The target is the transcription factor FapR from Bacillales.

Target sequence: MRLSKGERQKKLQRALESEPFLTDEEMARRYGVSIQTIRLDRMELGIPELRERIKHMAEKNFDQVRSLGLEEVIGQVTELKLDHSGTSELQIREEHVFARHRIARGHHLFAQANSLAVAVVDAELVLTATAGIRFVRPVRLGETCVAHARVIHVTSHRTQVDVRTLVGEETVFQGIFDVYRSKEDQ

Starting binder sequence: MEQIFEEPTFKGNLQELWQDEEDGKFYLFLETEDGTKPVSFPPIYGDFTITFDNEKETVTITDNR

The predicted pose of the binder on its target:
Amino acid sequence: MRLSKGERQKKLQRALESEPFLTDEEMARRYGVSIQTIRLDRMELGIPELRERIKHMAEKNFDQVRSLGLEEVIGQVTELKLDHSGTSELQIREEHVFARHRIARGHHLFAQANSLAVAVVDAELVLTATAGIRFVRPVRLGETCVAHARVIHVTSHRTQVDVRTLVGEETVFQGIFDVYRSKEDQ
Amino acid sequence: MEQIFEEPTFKGNLQELWQDEEDGKFYLFLETEDGTKPVSFPPIYGDFTITFDNEKETVTITDNR
Repeated sequence: MRLSKGERQKKLQRALESEPFLTDEEMARRYGVSIQTIRLDRMELGIPELRERIKHMAEKNFDQVRSLGLEEVIGQVTELKLDHSGTSELQIREEHVFARHRIARGHHLFAQANSLAVAVVDAELVLTATAGIRFVRPVRLGETCVAHARVIHVTSHRTQVDVRTLVGEETVFQGIFDVYRSKEDQ
Repeated sequence: MEQIFEEPTFKGNLQELWQDEEDGKFYLFLETEDGTKPVSFPPIYGDFTITFDNEKETVTITDNR
């Protein structure tokens, strides 16, 4: 049985108070309406898109780790000191590996390192300009990649970040990223 | 890490790195004046280096083995 528009909007607003990161698809499924209907509901209620809700929550909380949205960082950030250093962990799961040899596909290691390097830089827009990255050895299903980023050089609009990824005490990936810090464009 | 020869070297700005599940190759999606062009190299699982410079519009792969 479909809810009235008013009843649906009240439930949607309460749901987002407890589960602020529900997607439009999840809400459409939950309330038996189209994604377009959910988008219209959000507009009428003044509820921003998911990316903006994540950004707003980060700005609202005391922890200042959130120059990026949660879905933009690959792995879980466990330590972040803006403009200084950061650490993230990525456990290699079935979705990351070749099915046959259970070795992680390399772009996941790059994504973890690059996203952490961007996250460490305290700027609204950060773009990678140059990098030297080294894939040291294959990483296997079940291994946990711990990336350590360190800011090593800063100029007027560039920051250089060294990232080393370890499994246990063994380096498996390393990279030096030169990133632009730019004035925001939206 | 030692960079003796920077070959192969490709022209373009690196937009995306992908290691394909079916053939194991690394694909480099390069933005060029003619649009996005993929280049690839044989499967290497370590030890190798990719160097890219989006100002010089170059990507170089070095096999360190």

All structures and outcomes here are computed predictions, not measurements, and real binding may differ.

The first candidate is Asp53Gln, at a binder strand position that rests against target Thr130. It ranks worse than the starting design. Glutamine keeps that contact, but binder Phe48 loses its packing and backbone hydrogen bond with target Phe135, and binder Tyr45 leaves target Phe98. The cost may lie in this wider rearrangement.

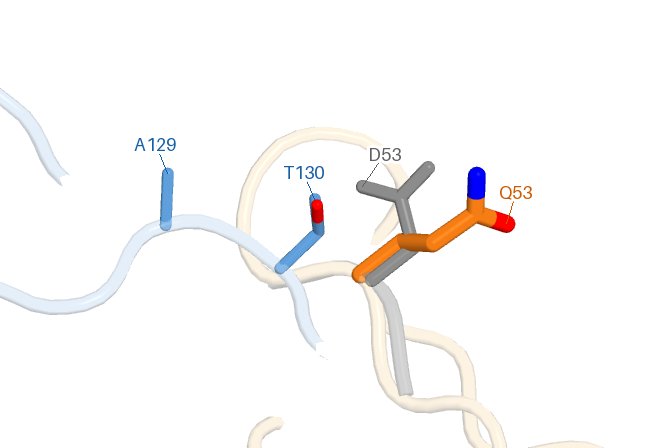
Asp53Gln beside target Ala129 and Thr130, with the old side chain gray, the new one orange and target residues blue. In every panel, a dashed line is a polar contact in that particular model; a bond that most other predictions lack is treated as absent in the text.

In Met1Leu+Glu21Gln+Phe26Asp, the original methionine has no stable partner, the glutamate lies against target Arg105, and the phenylalanine contacts target Gly106 and Phe135. Predicted binding is greatly reduced. No reliable complex emerges, plausibly because a carboxylate suits the aromatic site poorly, although the mutations are not separated.

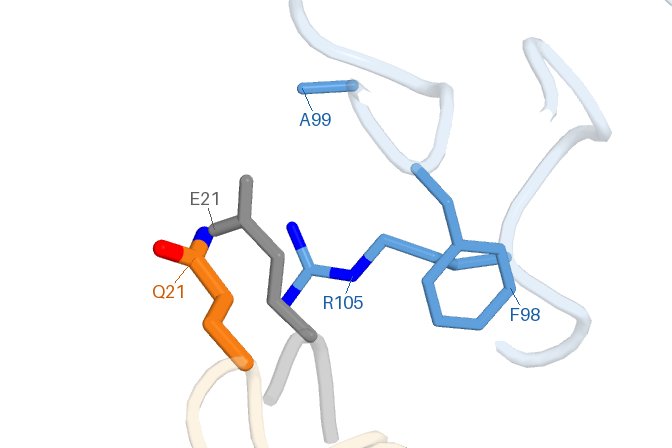
Glu21Gln overlaid on the earlier pose, near target Phe98, Ala99 and Arg105.

Phe48Leu+Phe52Trp+Asp53Thr alters one binder strand, where Phe48 meets target Phe135, Phe52 meets target Thr128, Thr130 and Ala131, and Asp53 shares Thr130. The candidate underperforms in silico. In a shifted pose, tryptophan reaches target Phe110 and Ile133, but leucine loses the hold on Phe135, which may outweigh those gains.

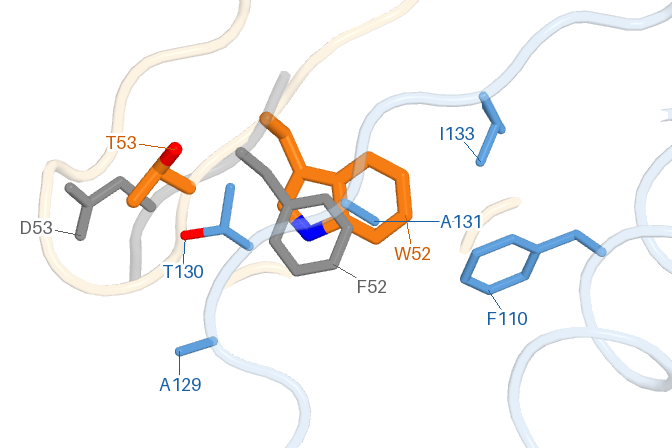
Phe52Trp+Asp53Thr near target Phe110, Thr130, Ala131 and Ile133, with the old binder overlaid on the new pose.

Next is Gln19Thr+Gly46Trp+Phe48Met+Phe52Gly. Binder Gln19 hydrogen-bonds to target Arg105, Gly106 and His107, binder Gly46 grazes target Phe135 to Arg137, and both phenylalanines lie along the target strand. It ranks far worse. The binder cannot be placed with confidence, probably reflecting the combined loss of two rings and a polar anchor.

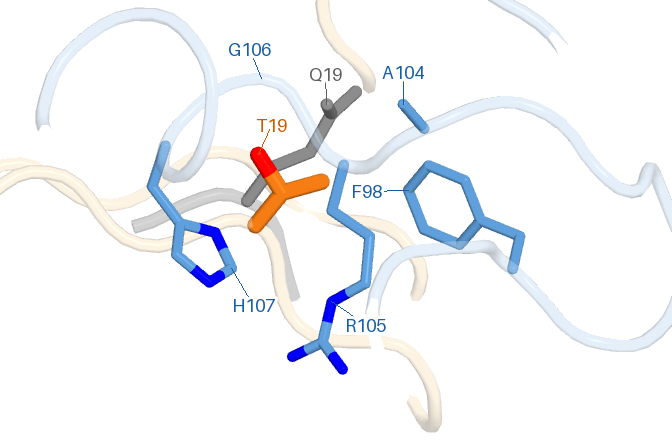
Gln19Thr with target Phe98, Arg105, Gly106 and His107.

Glu6Lys+Tyr45Phe+Glu55Asp changes three binder loop residues. Glu6 has no lasting contact, Tyr45 sits against target Phe98, and Glu55 forms a salt bridge with target Arg158 and a hydrogen bond with target Tyr180. The modelled interaction gets stronger, and this candidate becomes the incumbent, the design on which further mutations are made. The pose shifts, keeping the Phe98 and Arg158 contacts and giving up Tyr180. The tyrosine hydroxyl at binder position 45 thus seems dispensable, but the contacts do not explain the gain.

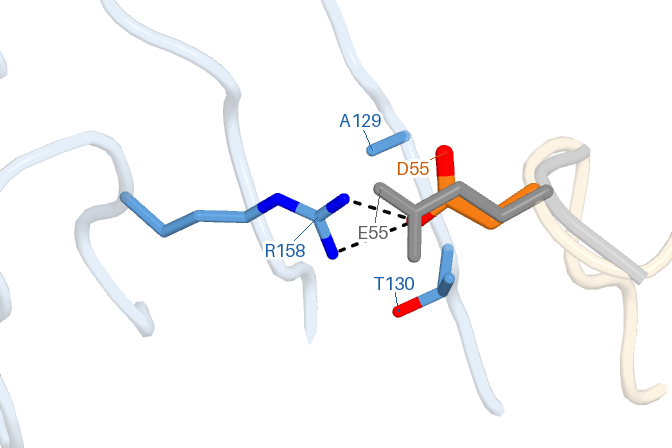
Glu55Asp near target Ala129, Thr130 and Arg158, with the old binder overlaid on the new pose.

Asp53Thr, now made alone, replaces the aspartate beside target Thr130. It is predicted to bind far worse. Threonine only skims that site, binder Phe48 loses its backbone bond to target Phe135, and binder Phe45 leaves target Phe98. As with glutamine, the result suggests that aspartate helps seat this strand.

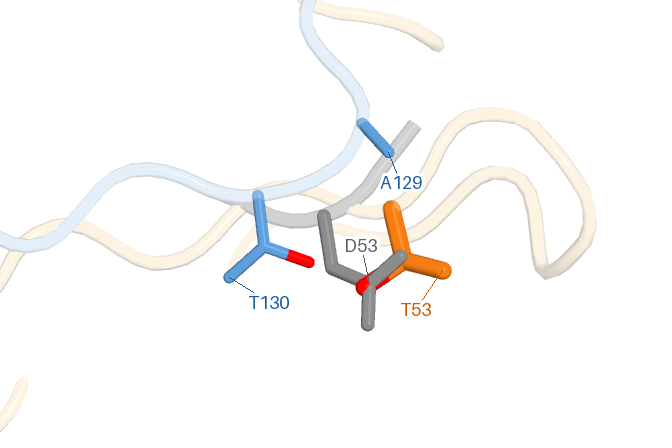
Asp53Thr beside target Ala129 and Thr130.

Phe48Val+Asp55Tyr replaces the binder's partners for target Phe135 and Arg158. The modelled interaction gets weaker. Valine makes only marginal contact, while tyrosine lies against target Ala129 and Tyr180. That packing apparently cannot make up for the missing ring and salt bridge.

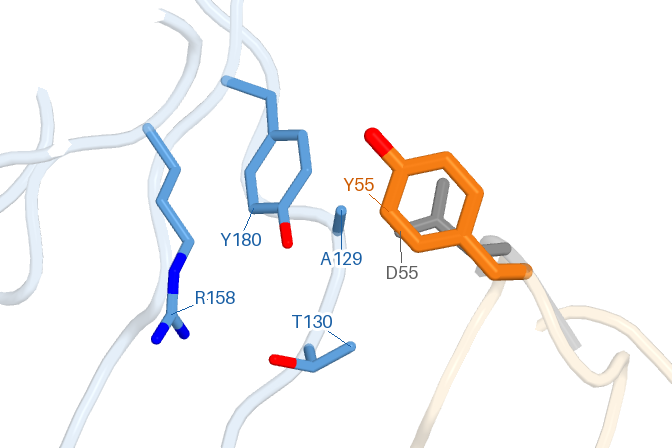
Asp55Tyr among target Ala129, Thr130, Arg158 and Tyr180.

Phe26Trp enlarges the binder strand residue facing target Gly106 and Phe135. It outperforms the incumbent in silico and is carried forward. Tryptophan keeps both contacts, and binder Ile50 now also touches target Phe135. Glycine has no side chain, so the larger ring probably fills spare room beside it and tightens the hydrophobic cluster.

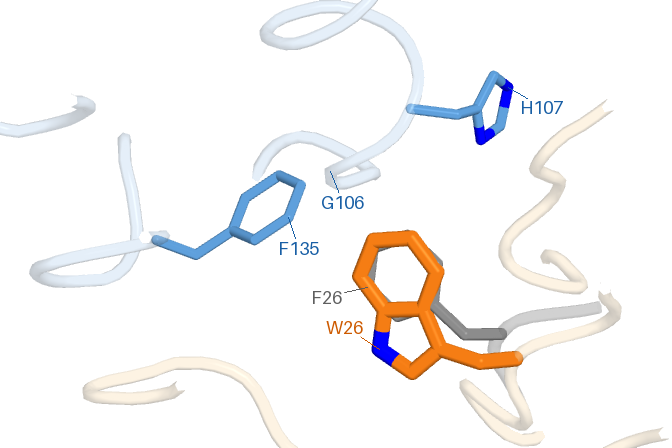
Phe26Trp near target Gly106, His107 and Phe135, with the old binder overlaid on the new pose.

In Glu16Lys+Glu21Asp, the first glutamate brushes target Ser67 and the second, in the incumbent, forms a salt bridge with target Arg105. Predicted binding is improved, and both mutations are kept. The pose shifts: binder Asp21 stays against Arg105 but trades the bridge for a backbone hydrogen bond with target Ala99, and binder Phe29 meets target Phe21. The lysine has no stable partner, and either mutation could be responsible.

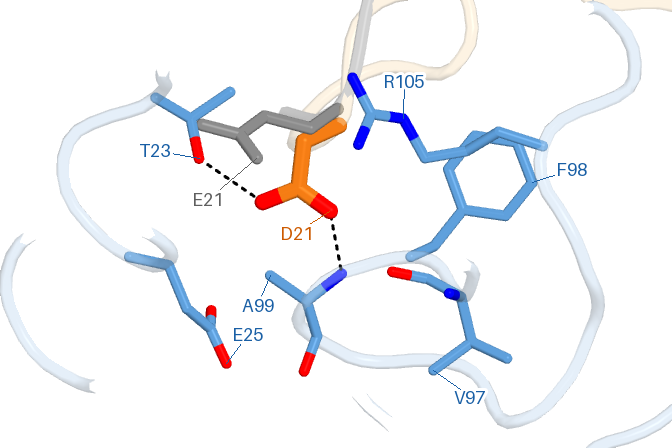
Glu21Asp near target Phe98, Ala99 and Arg105, with the old binder overlaid on the new pose.

Lys16Arg+Trp18Val+Gln19Met+Asp20Val rewrites much of one binder strand. Lys16 is unpartnered, Trp18 contacts target His107, Gln19 bonds to target Arg105 through His107, and Asp20 grazes target Phe98 and Arg105. The candidate ranks far worse. It has no dependable pose, perhaps because the indole packing and the glutamine amide disappear together.

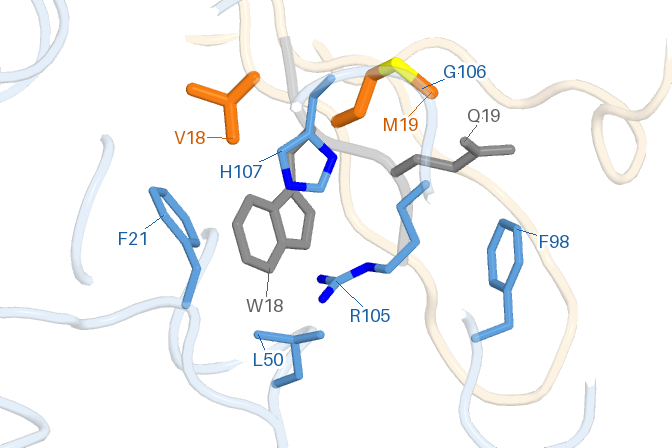
Gln19Met+Trp18Val overlaid on the earlier pose, near target Phe98, Arg105, Gly106 and His107.

Ile50Val+Asp53His changes an isoleucine lying against target Ile133 and Phe135 and the aspartate at target Thr130. The modelled interaction gets much weaker. The pose moves, and valine retains Ile133 but no longer reaches Phe135, while histidine stays at Thr130. Looser hydrophobic packing is one plausible cause, though other replacements of binder Asp53 are costly by themselves.

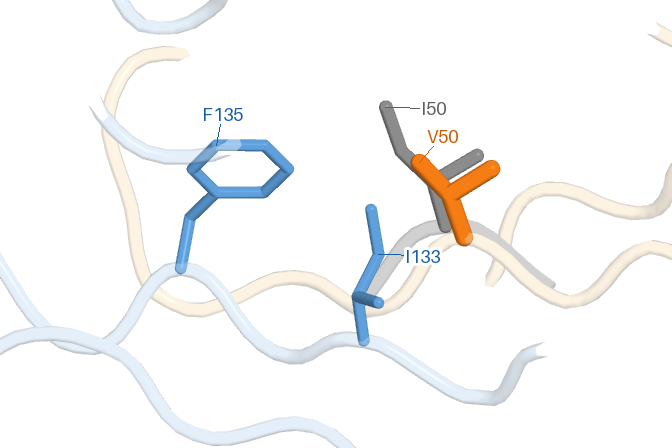
Ile50Val beside target Ile133 and Phe135.

Phe41Tyr adds a hydroxyl to a binder strand residue with no persistent target contact. Predicted binding is essentially unchanged, and the incumbent stays. Tyrosine finds no partner either. The backbone bond between binder Asp21 and target Ala99 disappears, suggesting that it contributes little.

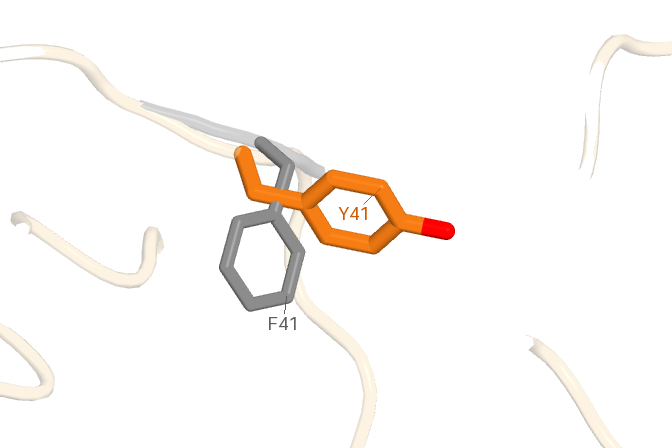
Phe41Tyr, with no target residue close enough to draw.

In Lys16Phe+Asp20Leu+Lys25Asp+Ile50Leu, neither lysine has a steady partner, the aspartate skims target Phe98 and Arg105, and the isoleucine contacts target Ile133 and Phe135. The candidate underperforms badly in silico. No credible complex is found. Altered surface charge or a poor fit of leucine could contribute, but the cause is unresolved.

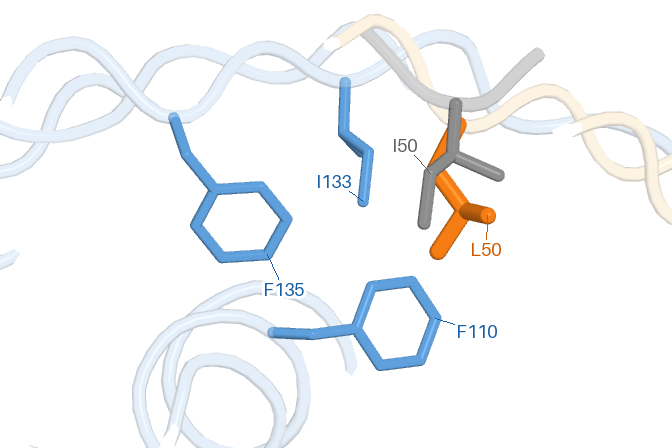
Ile50Leu with target Phe110, Ile133 and Phe135.

Asn54Ser shortens a binder loop residue that rests on target Ala129 and pairs with its backbone. It ranks worse. Serine preserves the pairing and adds a hydrogen bond to that backbone, but loses the packing, which may be worth more than the extra bond.

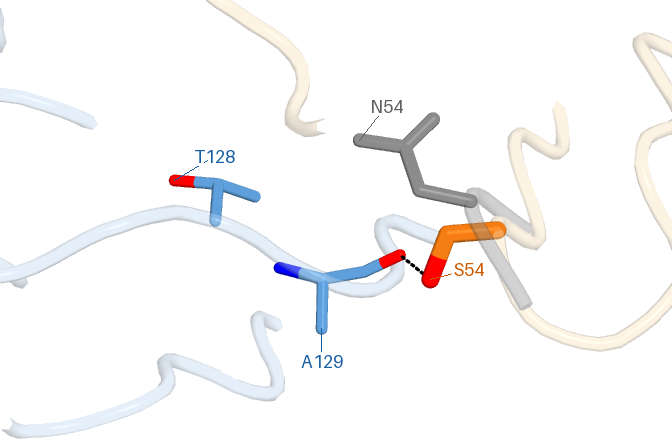
Asn54Ser beside target Thr128 and Ala129.

Asp20Ala+Gly24Tyr+Phe45Val surrounds target Phe98, which the aspartate and glycine touch lightly and the phenylalanine contacts together with target Ile103. Predicted binding is sharply reduced. Alanine remains peripheral, tyrosine meets Phe98 and hydrogen-bonds to target Arg100 and His101, and valine sits against target Pro138. The new contacts may fail to replace the aromatic packing of binder Phe45.

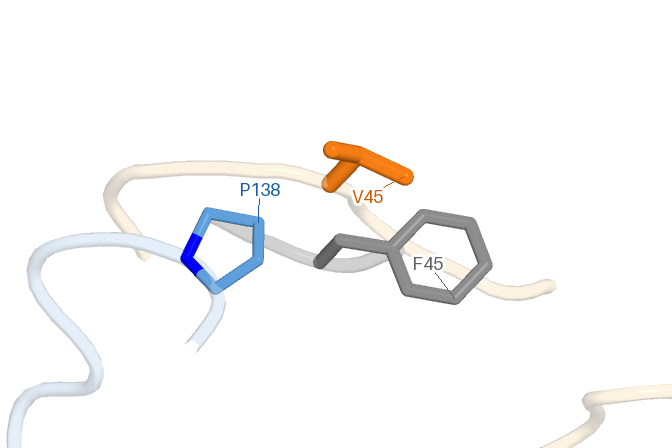
Phe45Val near target Pro138, with the old binder overlaid on the new pose.

Asn13Lys+Asp21Glu+Thr49Ser+Thr51Phe spans several binder sites. Asn13 has no stable contact, Asp21 meets target Ala99 and Arg105, and the threonines graze the target strand from Ala131 to Arg134. The candidate is predicted to bind better and becomes the incumbent. Glutamate restores the Arg105 salt bridge as the Ala99 bond is lost, and phenylalanine covers target Gly132, while lysine and serine add no contacts. The acid's longer reach and a ring over exposed glycine are both plausible contributors.

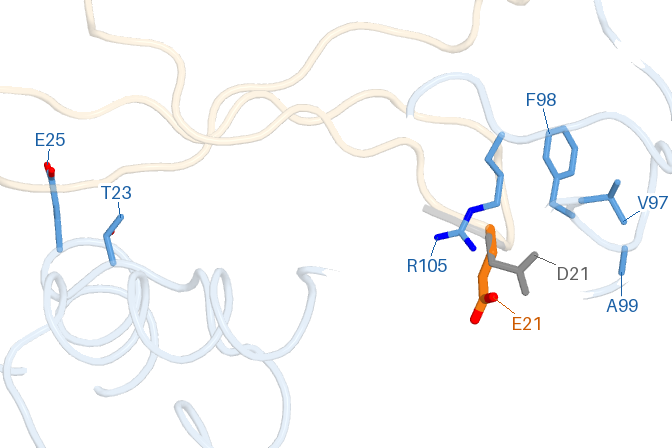
Asp21Glu near target Phe98, Ala99 and Arg105.

In Thr36Tyr+Asp47Ile, the threonine brushes target Ile54, while the loop aspartate forms a salt bridge with target Arg134 and touches target Val136. It ranks far worse. Tyrosine settles against Ile54, and isoleucine contacts Arg134 and Val136 without the charge pairing, a likely cost. Binder Phe45 also leaves target Phe98 and Ile103, and binder Lys16 loses a hydrogen bond that it makes to the backbone of target Asn61 in the incumbent.

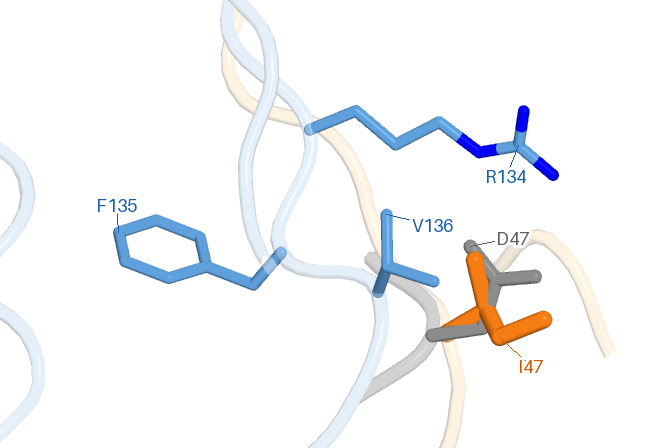
Asp47Ile beside target Arg134, Phe135 and Val136.

The best design carries Glu6Lys+Asn13Lys+Glu16Lys+Phe26Trp+Tyr45Phe+Thr49Ser+Thr51Phe+Glu55Asp, with position 21 back at glutamate. It ranks far better than the start, and its interface is predicted with confidence.

Final binder sequence: MEQIFKEPTFKGKLQKLWQDEEDGKWYLFLETEDGTKPVSFPPIFGDFSIFFDNDKETVTITDNR

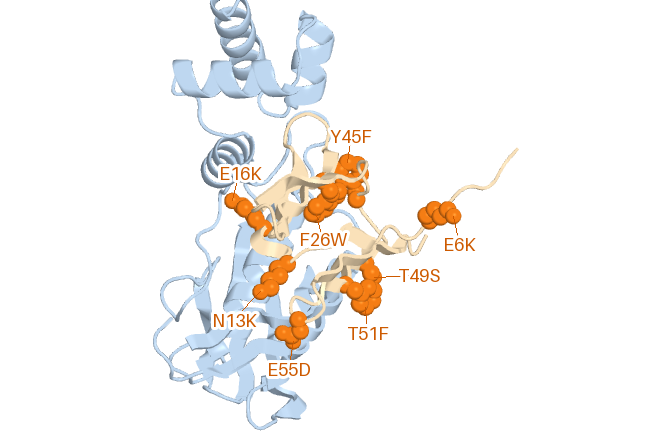
The final complex, with the target pale blue, the binder pale orange and side chains that differ from the start as orange spheres.

The predictions favor a binder whose backbone at positions 48, 50, 52 and 54 pairs with target Phe135, Ile133, Ala131 and Ala129. Bulky hydrophobic binder side chains surround this pairing: Trp26, Phe48 and Ile50 around target Phe135, Phe51 over target Gly132, Phe52 by target Phe110, and Phe45 against target Phe98 and Ile103.

Among polar binder residues, they favor Gln19 bonded to target Arg105 through His107, Asp53 and Asn54 left in place, and acids at 21, 47 and 55 facing target Arg105, Arg134 and Arg158. They disfavor shrinking the hydrophobic anchors, putting a charge at position 26, and trading the acids for nonpolar or aromatic contacts. Only the preferences for Trp26, Asp53 and Asn54 rest on single mutations; the others are inferred from combined changes and modelled contacts.